Client: The target is a DNA-binding helix-turn-helix protein from Actinomyces: MDPRTELRNFLSTRRARISPEAAGLAAAGGHRRVPGLRREEVAMLAEVSVEYYTRLERGRASGVSDSVLDSIGDVLQLDDVEQSHLRRLIRGASADAAVQGRPAPQELRPSLHYLLDAIEGAPAFIRDGRLNLLGANELGRSLYSPHYRAHAEAAGPTEEGGVQAAGANIARFVFLDEGARTFYTDWEKVAGDIVATLHAEAGRVPDDDSLRELVVELCSGSGHFRRLWEAHDVMDQRAGILRLHHPVVGDVEVFMEATPLAADPGLTLVVLPVAPGSPSARALARLSSPAV

The starting minibinder is: SLDGPLTPEQVRMYKMRLAFYIRQLEKQSARTTQNPGQYAYFIALLSELLARLRRGEFVSARVLEEAIREARAFAIEEREAAKRRAAQ

Predicted starting complex, target first:
Amino acid sequence: MDPRTELRNFLSTRRARISPEAAGLAAAGGHRRVPGLRREEVAMLAEVSVEYYTRLERGRASGVSDSVLDSIGDVLQLDDVEQSHLRRLIRGASADAAVQGRPAPQELRPSLHYLLDAIEGAPAFIRDGRLNLLGANELGRSLYSPHYRAHAEAAGPTEEGGVQAAGANIARFVFLDEGARTFYTDWEKVAGDIVATLHAEAGRVPDDDSLRELVVELCSGSGHFRRLWEAHDVMDQRAGILRLHHPVVGDVEVFMEATPLAADPGLTLVVLPVAPGSPSARALARLSSPAV
Amino acid sequence: SLDGPLTPEQVRMYKMRLAFYIRQLEKQSARTTQNPGQYAYFIALLSELLARLRRGEFVSARVLEEAIREARAFAIEEREAAKRRAAQ
Repeated sequence: MDPRTELRNFLSTRRARISPEAAGLAAAGGHRRVPGLRREEVAMLAEVSVEYYTRLERGRASGVSDSVLDSIGDVLQLDDVEQSHLRRLIRGASADAAVQGRPAPQELRPSLHYLLDAIEGAPAFIRDGRLNLLGANELGRSLYSPHYRAHAEAAGPTEEGGVQAAGANIARFVFLDEGARTFYTDWEKVAGDIVATLHAEAGRVPDDDSLRELVVELCSGSGHFRRLWEAHDVMDQRAGILRLHHPVVGDVEVFMEATPLAADPGLTLVVLPVAPGSPSARALARLSSPAV
Repeated sequence: SLDGPLTPEQVRMYKMRLAFYIRQLEKQSARTTQNPGQYAYFIALLSELLARLRRGEFVSARVLEEAIREARAFAIEEREAAKRRAAQ
């Protein structure tokens, strides 16, 4: 997970997917055997030297201007999420960027626990960019009980070890726990979103040893994770729908609303409301009951 | 020379550049209501030059570079202006 390797792989996969026809090339001379655009074609369209673009694609990102990144994004037909990811990868691969990203804190400030407890009508939690669940309100712990159960089982009932220090982690549950495919109805989509989120964090904090260790663990334990990780897809998951099969209350469809916490870089508040009056609202009400 | 015939490789290169800027101007035009006449002007200019190259007509490198330079300058200025509006 070297930042320069991540930048290289992102740019080369995006260049390879652009058909010459989509870039405005006519099939004017002989058939092309190389999929996508050549490096020299990207350089020409972005109005940089071939040497400059080749250096950039090899991960040498120092001094890349916003205007150059905009031009490259246009040539590679990046969407807004991909463009933002490219900017983060450039910062991560630059020698000057080591100070810009910091690992998120391992513990929440007390006021963030008060915030979570103040949210009573919907499950809520705060996670870091490595997908550690750092805190949750009562309804959030109940809805995500399979994550906490899986973590507790891995840690053992009396063990005081590094697993407990890491806490519950969404990626570990999704890829390493057998119950995850039952809990997440759309498991394939969730798996892709998880990997894309980890790639975004790798771009934000390129020298994060804890993230590297997590990725090694997930690659060793899941061939599916390894395959998705090598595809280098990215997603900025701000909103969506989660379809869950909860072990106690059955099927629940929640909306996911995620917002970064400006005062705590790297932390994200996630709230999971349901449509009022829906079957999911009734299921959530059953989770709030002490008898359930 | 900028006034002489283009090599086959130069023709291929200019076709690619013209098609790219036509696409970029069309995409930018679709995202704004600003300057519709200028967007239409540059799209038409570049499209006619591309059509001439496809028909095998002589077009000097001087004419092509001038048209591309002006269209590029317009596209950049419009992107920067859009960033300024979004920041307000």

Consultant: The structures are modelled, so every binding effect is a prediction rather than a measurement.

Client: The first trial is K15Q. Binder Lys15 only grazes target Gly24. I claim the variant binds better than the start. Agree or disagree?

Consultant: Agree, it is predicted to bind better and becomes the running best. Gln15 brushes target Gly24 and Leu25. Binder Glu9, Arg12 and Arg23 gain contacts with target Arg38, Leu25 and Gln77 respectively, though binder Met16 loses some packing. The benefit may be indirect.

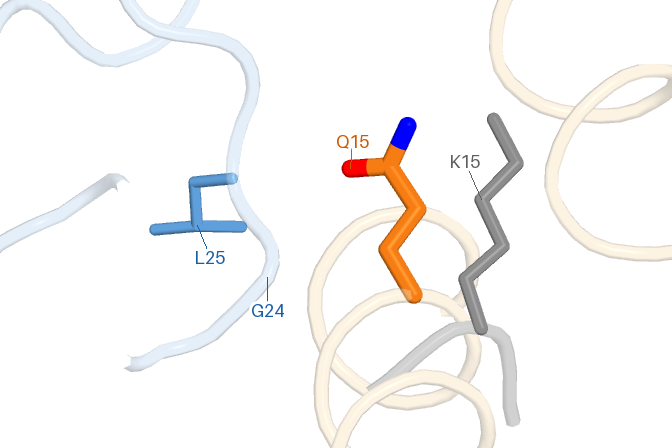
K15Q beside target Gly24 and Leu25, with the old side chain gray, the new one orange and target residues blue. In every panel, a dashed line is a polar contact in that particular model; the text follows the consensus of the predictions, so the two can differ.

Client: In R54I, binder Arg54, on helix 2, starts out hydrogen-bonded to the backbone of target Gly24. Is the variant stronger or weaker than the running best?

Consultant: Weaker, by prediction. Ile54 makes no lasting target contact, and its side chain cannot donate the hydrogen bond that probably secures this loop.

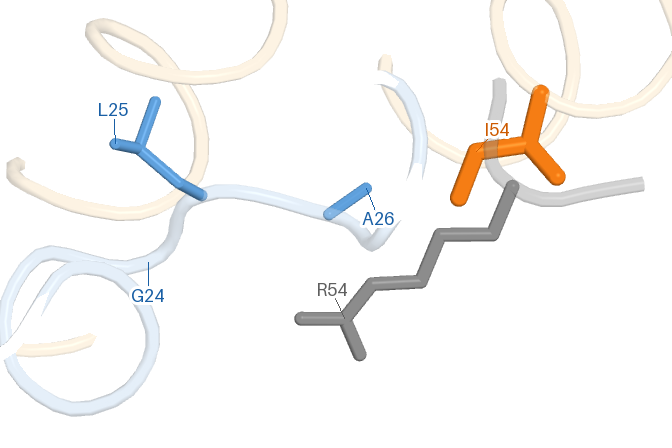
R54I near target Gly24, Leu25 and Ala26.

Client: M13L+R17I changes binder Met13 and Arg17, both resting against target Met44. Pick the word: stronger or weaker?

Consultant: Weaker in the model. Both replacements still meet target Met44, so the contacts don't explain the drop, and neither change can be singled out.

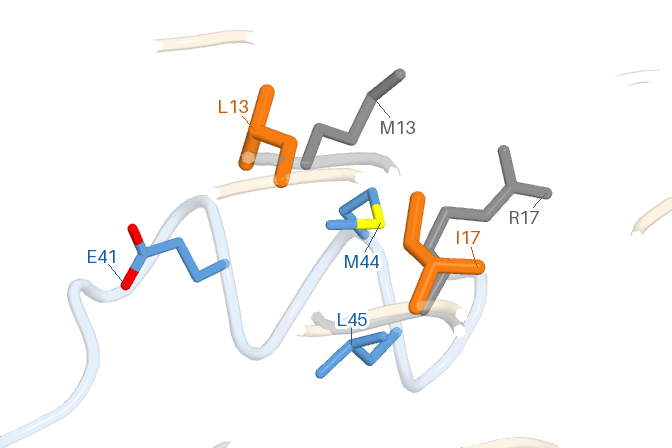
M13L+R17I with target Glu41, Met44 and Leu45.

Client: Next is R12E+R23H. Binder Arg12 touches target Leu25 and forms a salt bridge with target Glu41, near target Arg38; binder Arg23 meets target Gln77. Suppose I call this a better binder?

Consultant: I disagree; predicted binding is far worse, with no reliable placement on the target. Glu12 might repel target Glu41, but His23 could also contribute.

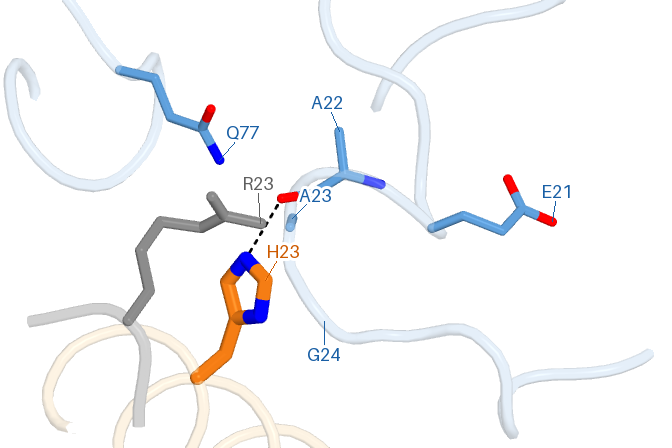
R23H with target Ala22, Ala23, Gly24 and Gln77.

Client: Consider Q15F+F20Y. Binder Gln15 skims target Gly24 and Leu25, while binder Phe20 lies against target Leu45, Asp74 and Val75. Is this variant stronger or weaker?

Consultant: Far weaker, as computed, and its bound position is uncertain. Extra bulk at either site could crowd the target, but the effects can't be separated.

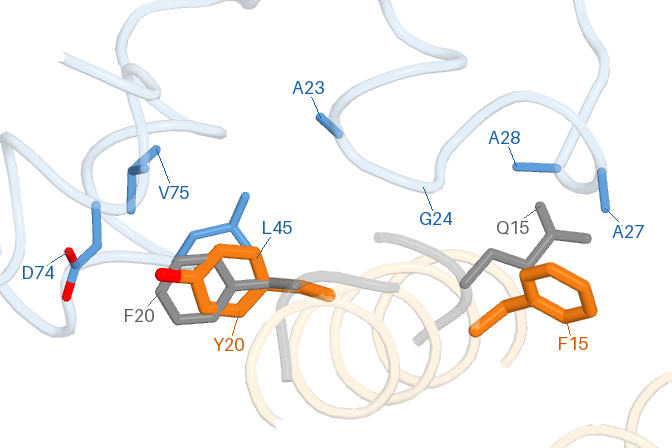
Q15F+F20Y with target Gly24, Leu45, Asp74 and Val75.

Client: R72Q alters helix 3, where binder Arg72 leans on target Glu47 and forms a salt bridge with it. Which word fits, stronger or weaker?

Consultant: Weaker is the prediction. Gln72 hardly reaches target Glu47, and binder Tyr21 loses its hydrogen bond to that residue. The positive charge probably holds the glutamate where both can engage it.

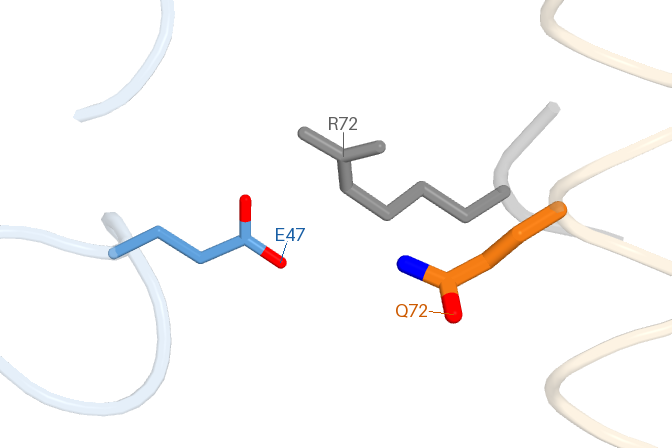
R72Q beside target Glu47.

Client: R12Y replaces binder Arg12, which contacts target Leu25 and pairs with target Glu41. My claim is that it beats the running best. Agreed?

Consultant: No, it is expected to bind worse. Tyr12 keeps the Leu25 contact and hydrogen-bonds to target Arg32 and Glu41, but these neutral bonds apparently don't replace the salt bridge. Binder Glu9 also loses its bridge to target Arg38.

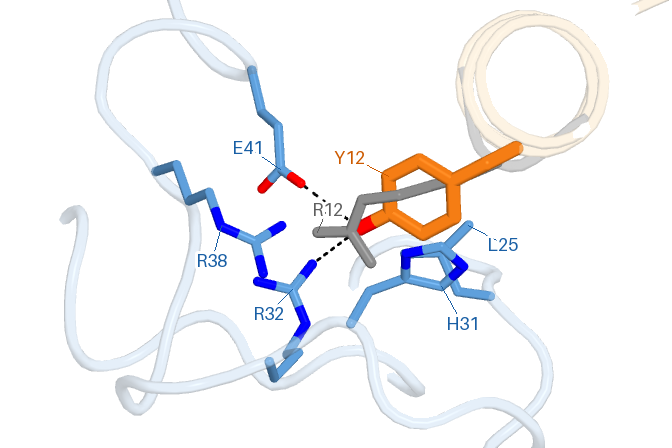
R12Y among target Leu25, Arg32, Arg38 and Glu41.

Client: F20D swaps out the binder ring that sits on target Leu45, Asp74 and Val75. Does binding get stronger or weaker?

Consultant: Far weaker in the prediction, with no dependable bound arrangement. Aspartate likely sacrifices hydrophobic packing while putting negative charge beside target Asp74.

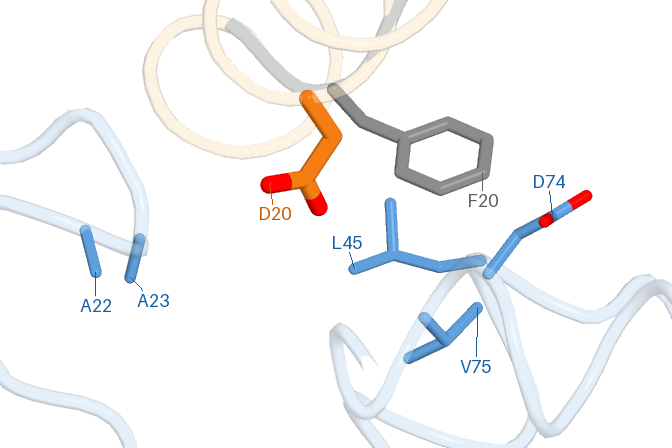
F20D laid onto the earlier design's pose, with target Leu45, Asp74 and Val75.

Client: R54W replaces the binder arginine bonded to target Gly24's backbone. Your pick, stronger or weaker?

Consultant: Far weaker, the model says. Trp54 settles against target Ala26 and Ala28, and the binder shifts. The bulky ring seems a poor substitute for the backbone bond.

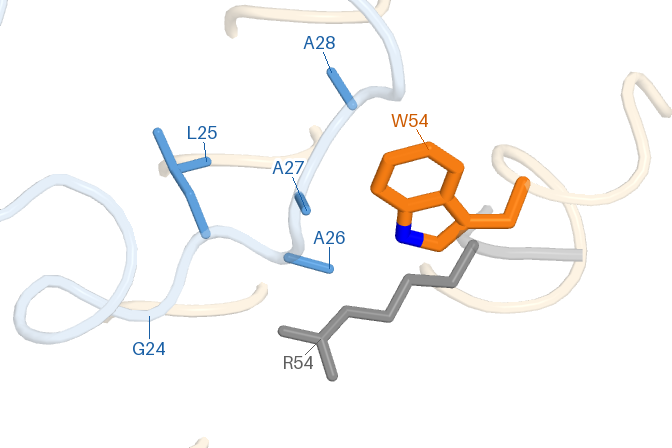
R54W alongside target Gly24 through Ala28.

Client: In A19Q, the original binder Ala19 nestles against target Gly24. I say the variant binds better. Do you agree?

Consultant: I disagree; computed binding is far worse. Gln19 still touches that glycine, but the binder moves, losing contacts from its Arg12 to target Leu25 and its Arg23 to target Gln77. There is probably room for only a small side chain.

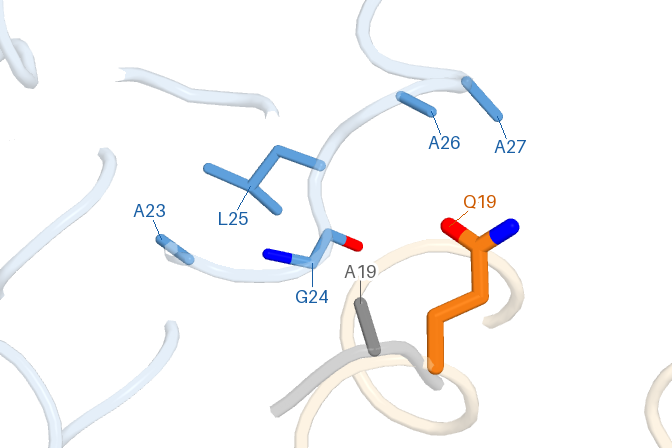
A19Q with target Ala23 through Ala27.

Client: R12K keeps the charge of binder Arg12, the partner of target Leu25 and Glu41. Is it a stronger or weaker binder?

Consultant: Weaker, as modelled. Lys12 holds no steady contact, and the binder repositions. Charge alone seems insufficient; arginine's reach and broad hydrogen-bonding tip may both matter.

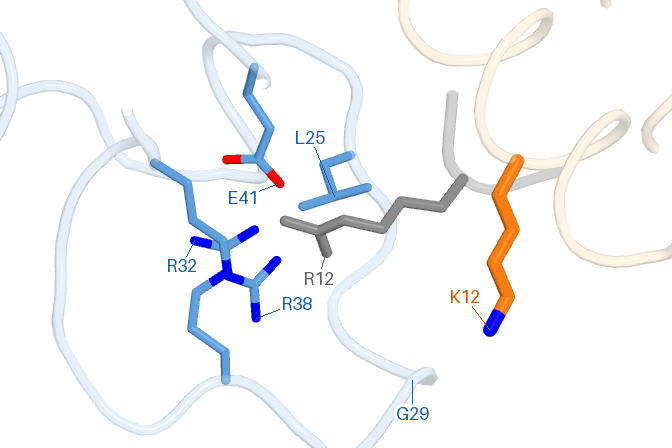
R12K with target Leu25, Arg38 and Glu41.

Client: R54V puts valine where binder Arg54 bonds to target Gly24. Choose one: stronger or weaker?

Consultant: Weaker, by prediction. Val54 has no stable contact, the pose shifts, and binder Arg12 loses its bridge to target Glu41. As with isoleucine and tryptophan, the missing backbone bond is a likely cause. The running best still carries only K15Q.

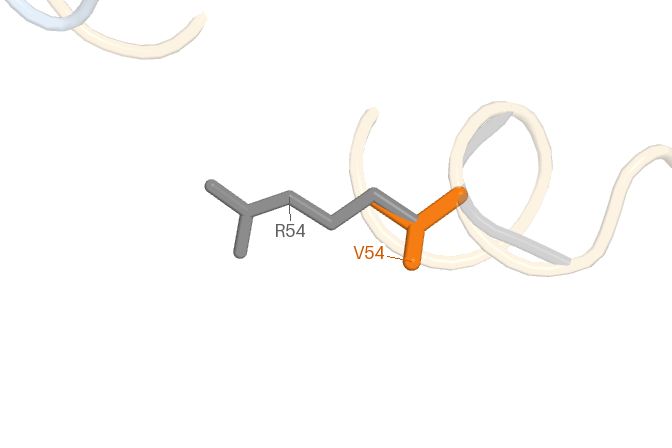
R54V, with the old binder laid onto the new pose and no target residue near enough to draw.

Client: Take F20H+L50M. Binder Phe20 covers target Leu45, Asp74 and Val75, and binder Leu50 just brushes target Gly24. The claim is better binding. Agree or disagree?

Consultant: Agree, it is predicted to bind better, and both changes carry forward. His20 and Met50 keep the same neighbours, while binder Arg31 gains a salt bridge with target Asp80 and binder Glu9 loses its own. A compact polar ring may suit this partly acidic patch, but neither change can take the credit alone.

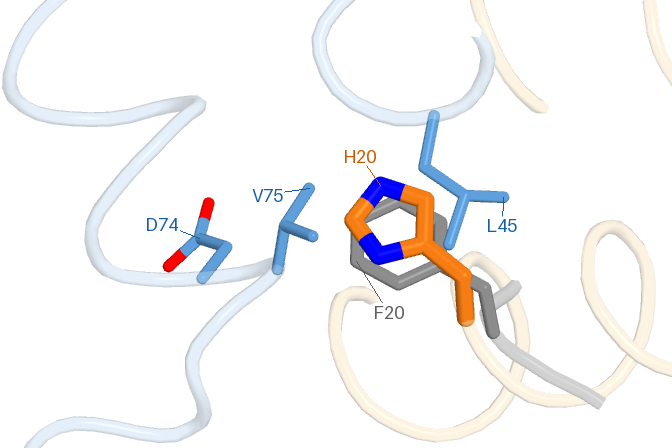
F20H against target Leu45, Asp74 and Val75.

Client: Q24L changes binder Gln24, now only lightly touching target Asp74. Stronger or weaker than the running best?

Consultant: Stronger in the model, so it is kept. Leu24 rests against target Asp74, and binder Met16 regains contact with target Met44. Leucine cannot pair with a charge, so a closer fit is the likelier reason.

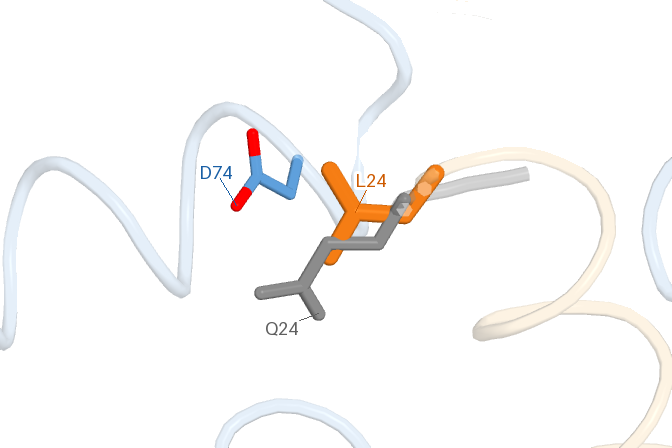
Q24L beside target Asp74.

Client: Which design is best overall?

Consultant: K15Q+F20H+Q24L+L50M, predicted to bind far better than the start, with a confidently modelled interface: SLDGPLTPEQVRMYQMRLAHYIRLLEKQSARTTQNPGQYAYFIALLSELMARLRRGEFVSARVLEEAIREARAFAIEEREAAKRRAAQ

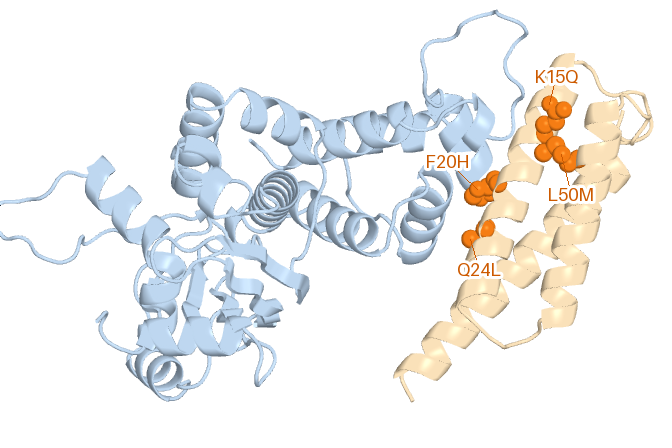
The final complex, with the target pale blue, the binder pale orange and side chains that differ from the start as orange spheres.

Client: What does this target want from a binder?

Consultant: The predictions favor a central patch on helix 1. Binder Met13, Met16 and Arg17 cover the area around target Met44 and Leu45, while a compact ring at 20 and leucine at 24 meet the target helix bearing Asp74.

Around that, they favor positive side chains facing acids: binder Arg12 with target Glu41, Arg72 with target Glu47, and, though never varied here, Arg31, Arg79 and Lys83 with target Asp80, Asp74 and Asp70. Near the target's Gly24 loop, they favor glutamine over lysine at binder position 15, a small residue at 19 and arginine's backbone hydrogen bond at 54.

They argue against acid at binder position 20, bulk at 19, and replacing the arginines at 12, 54 or 72, even with lysine at 12.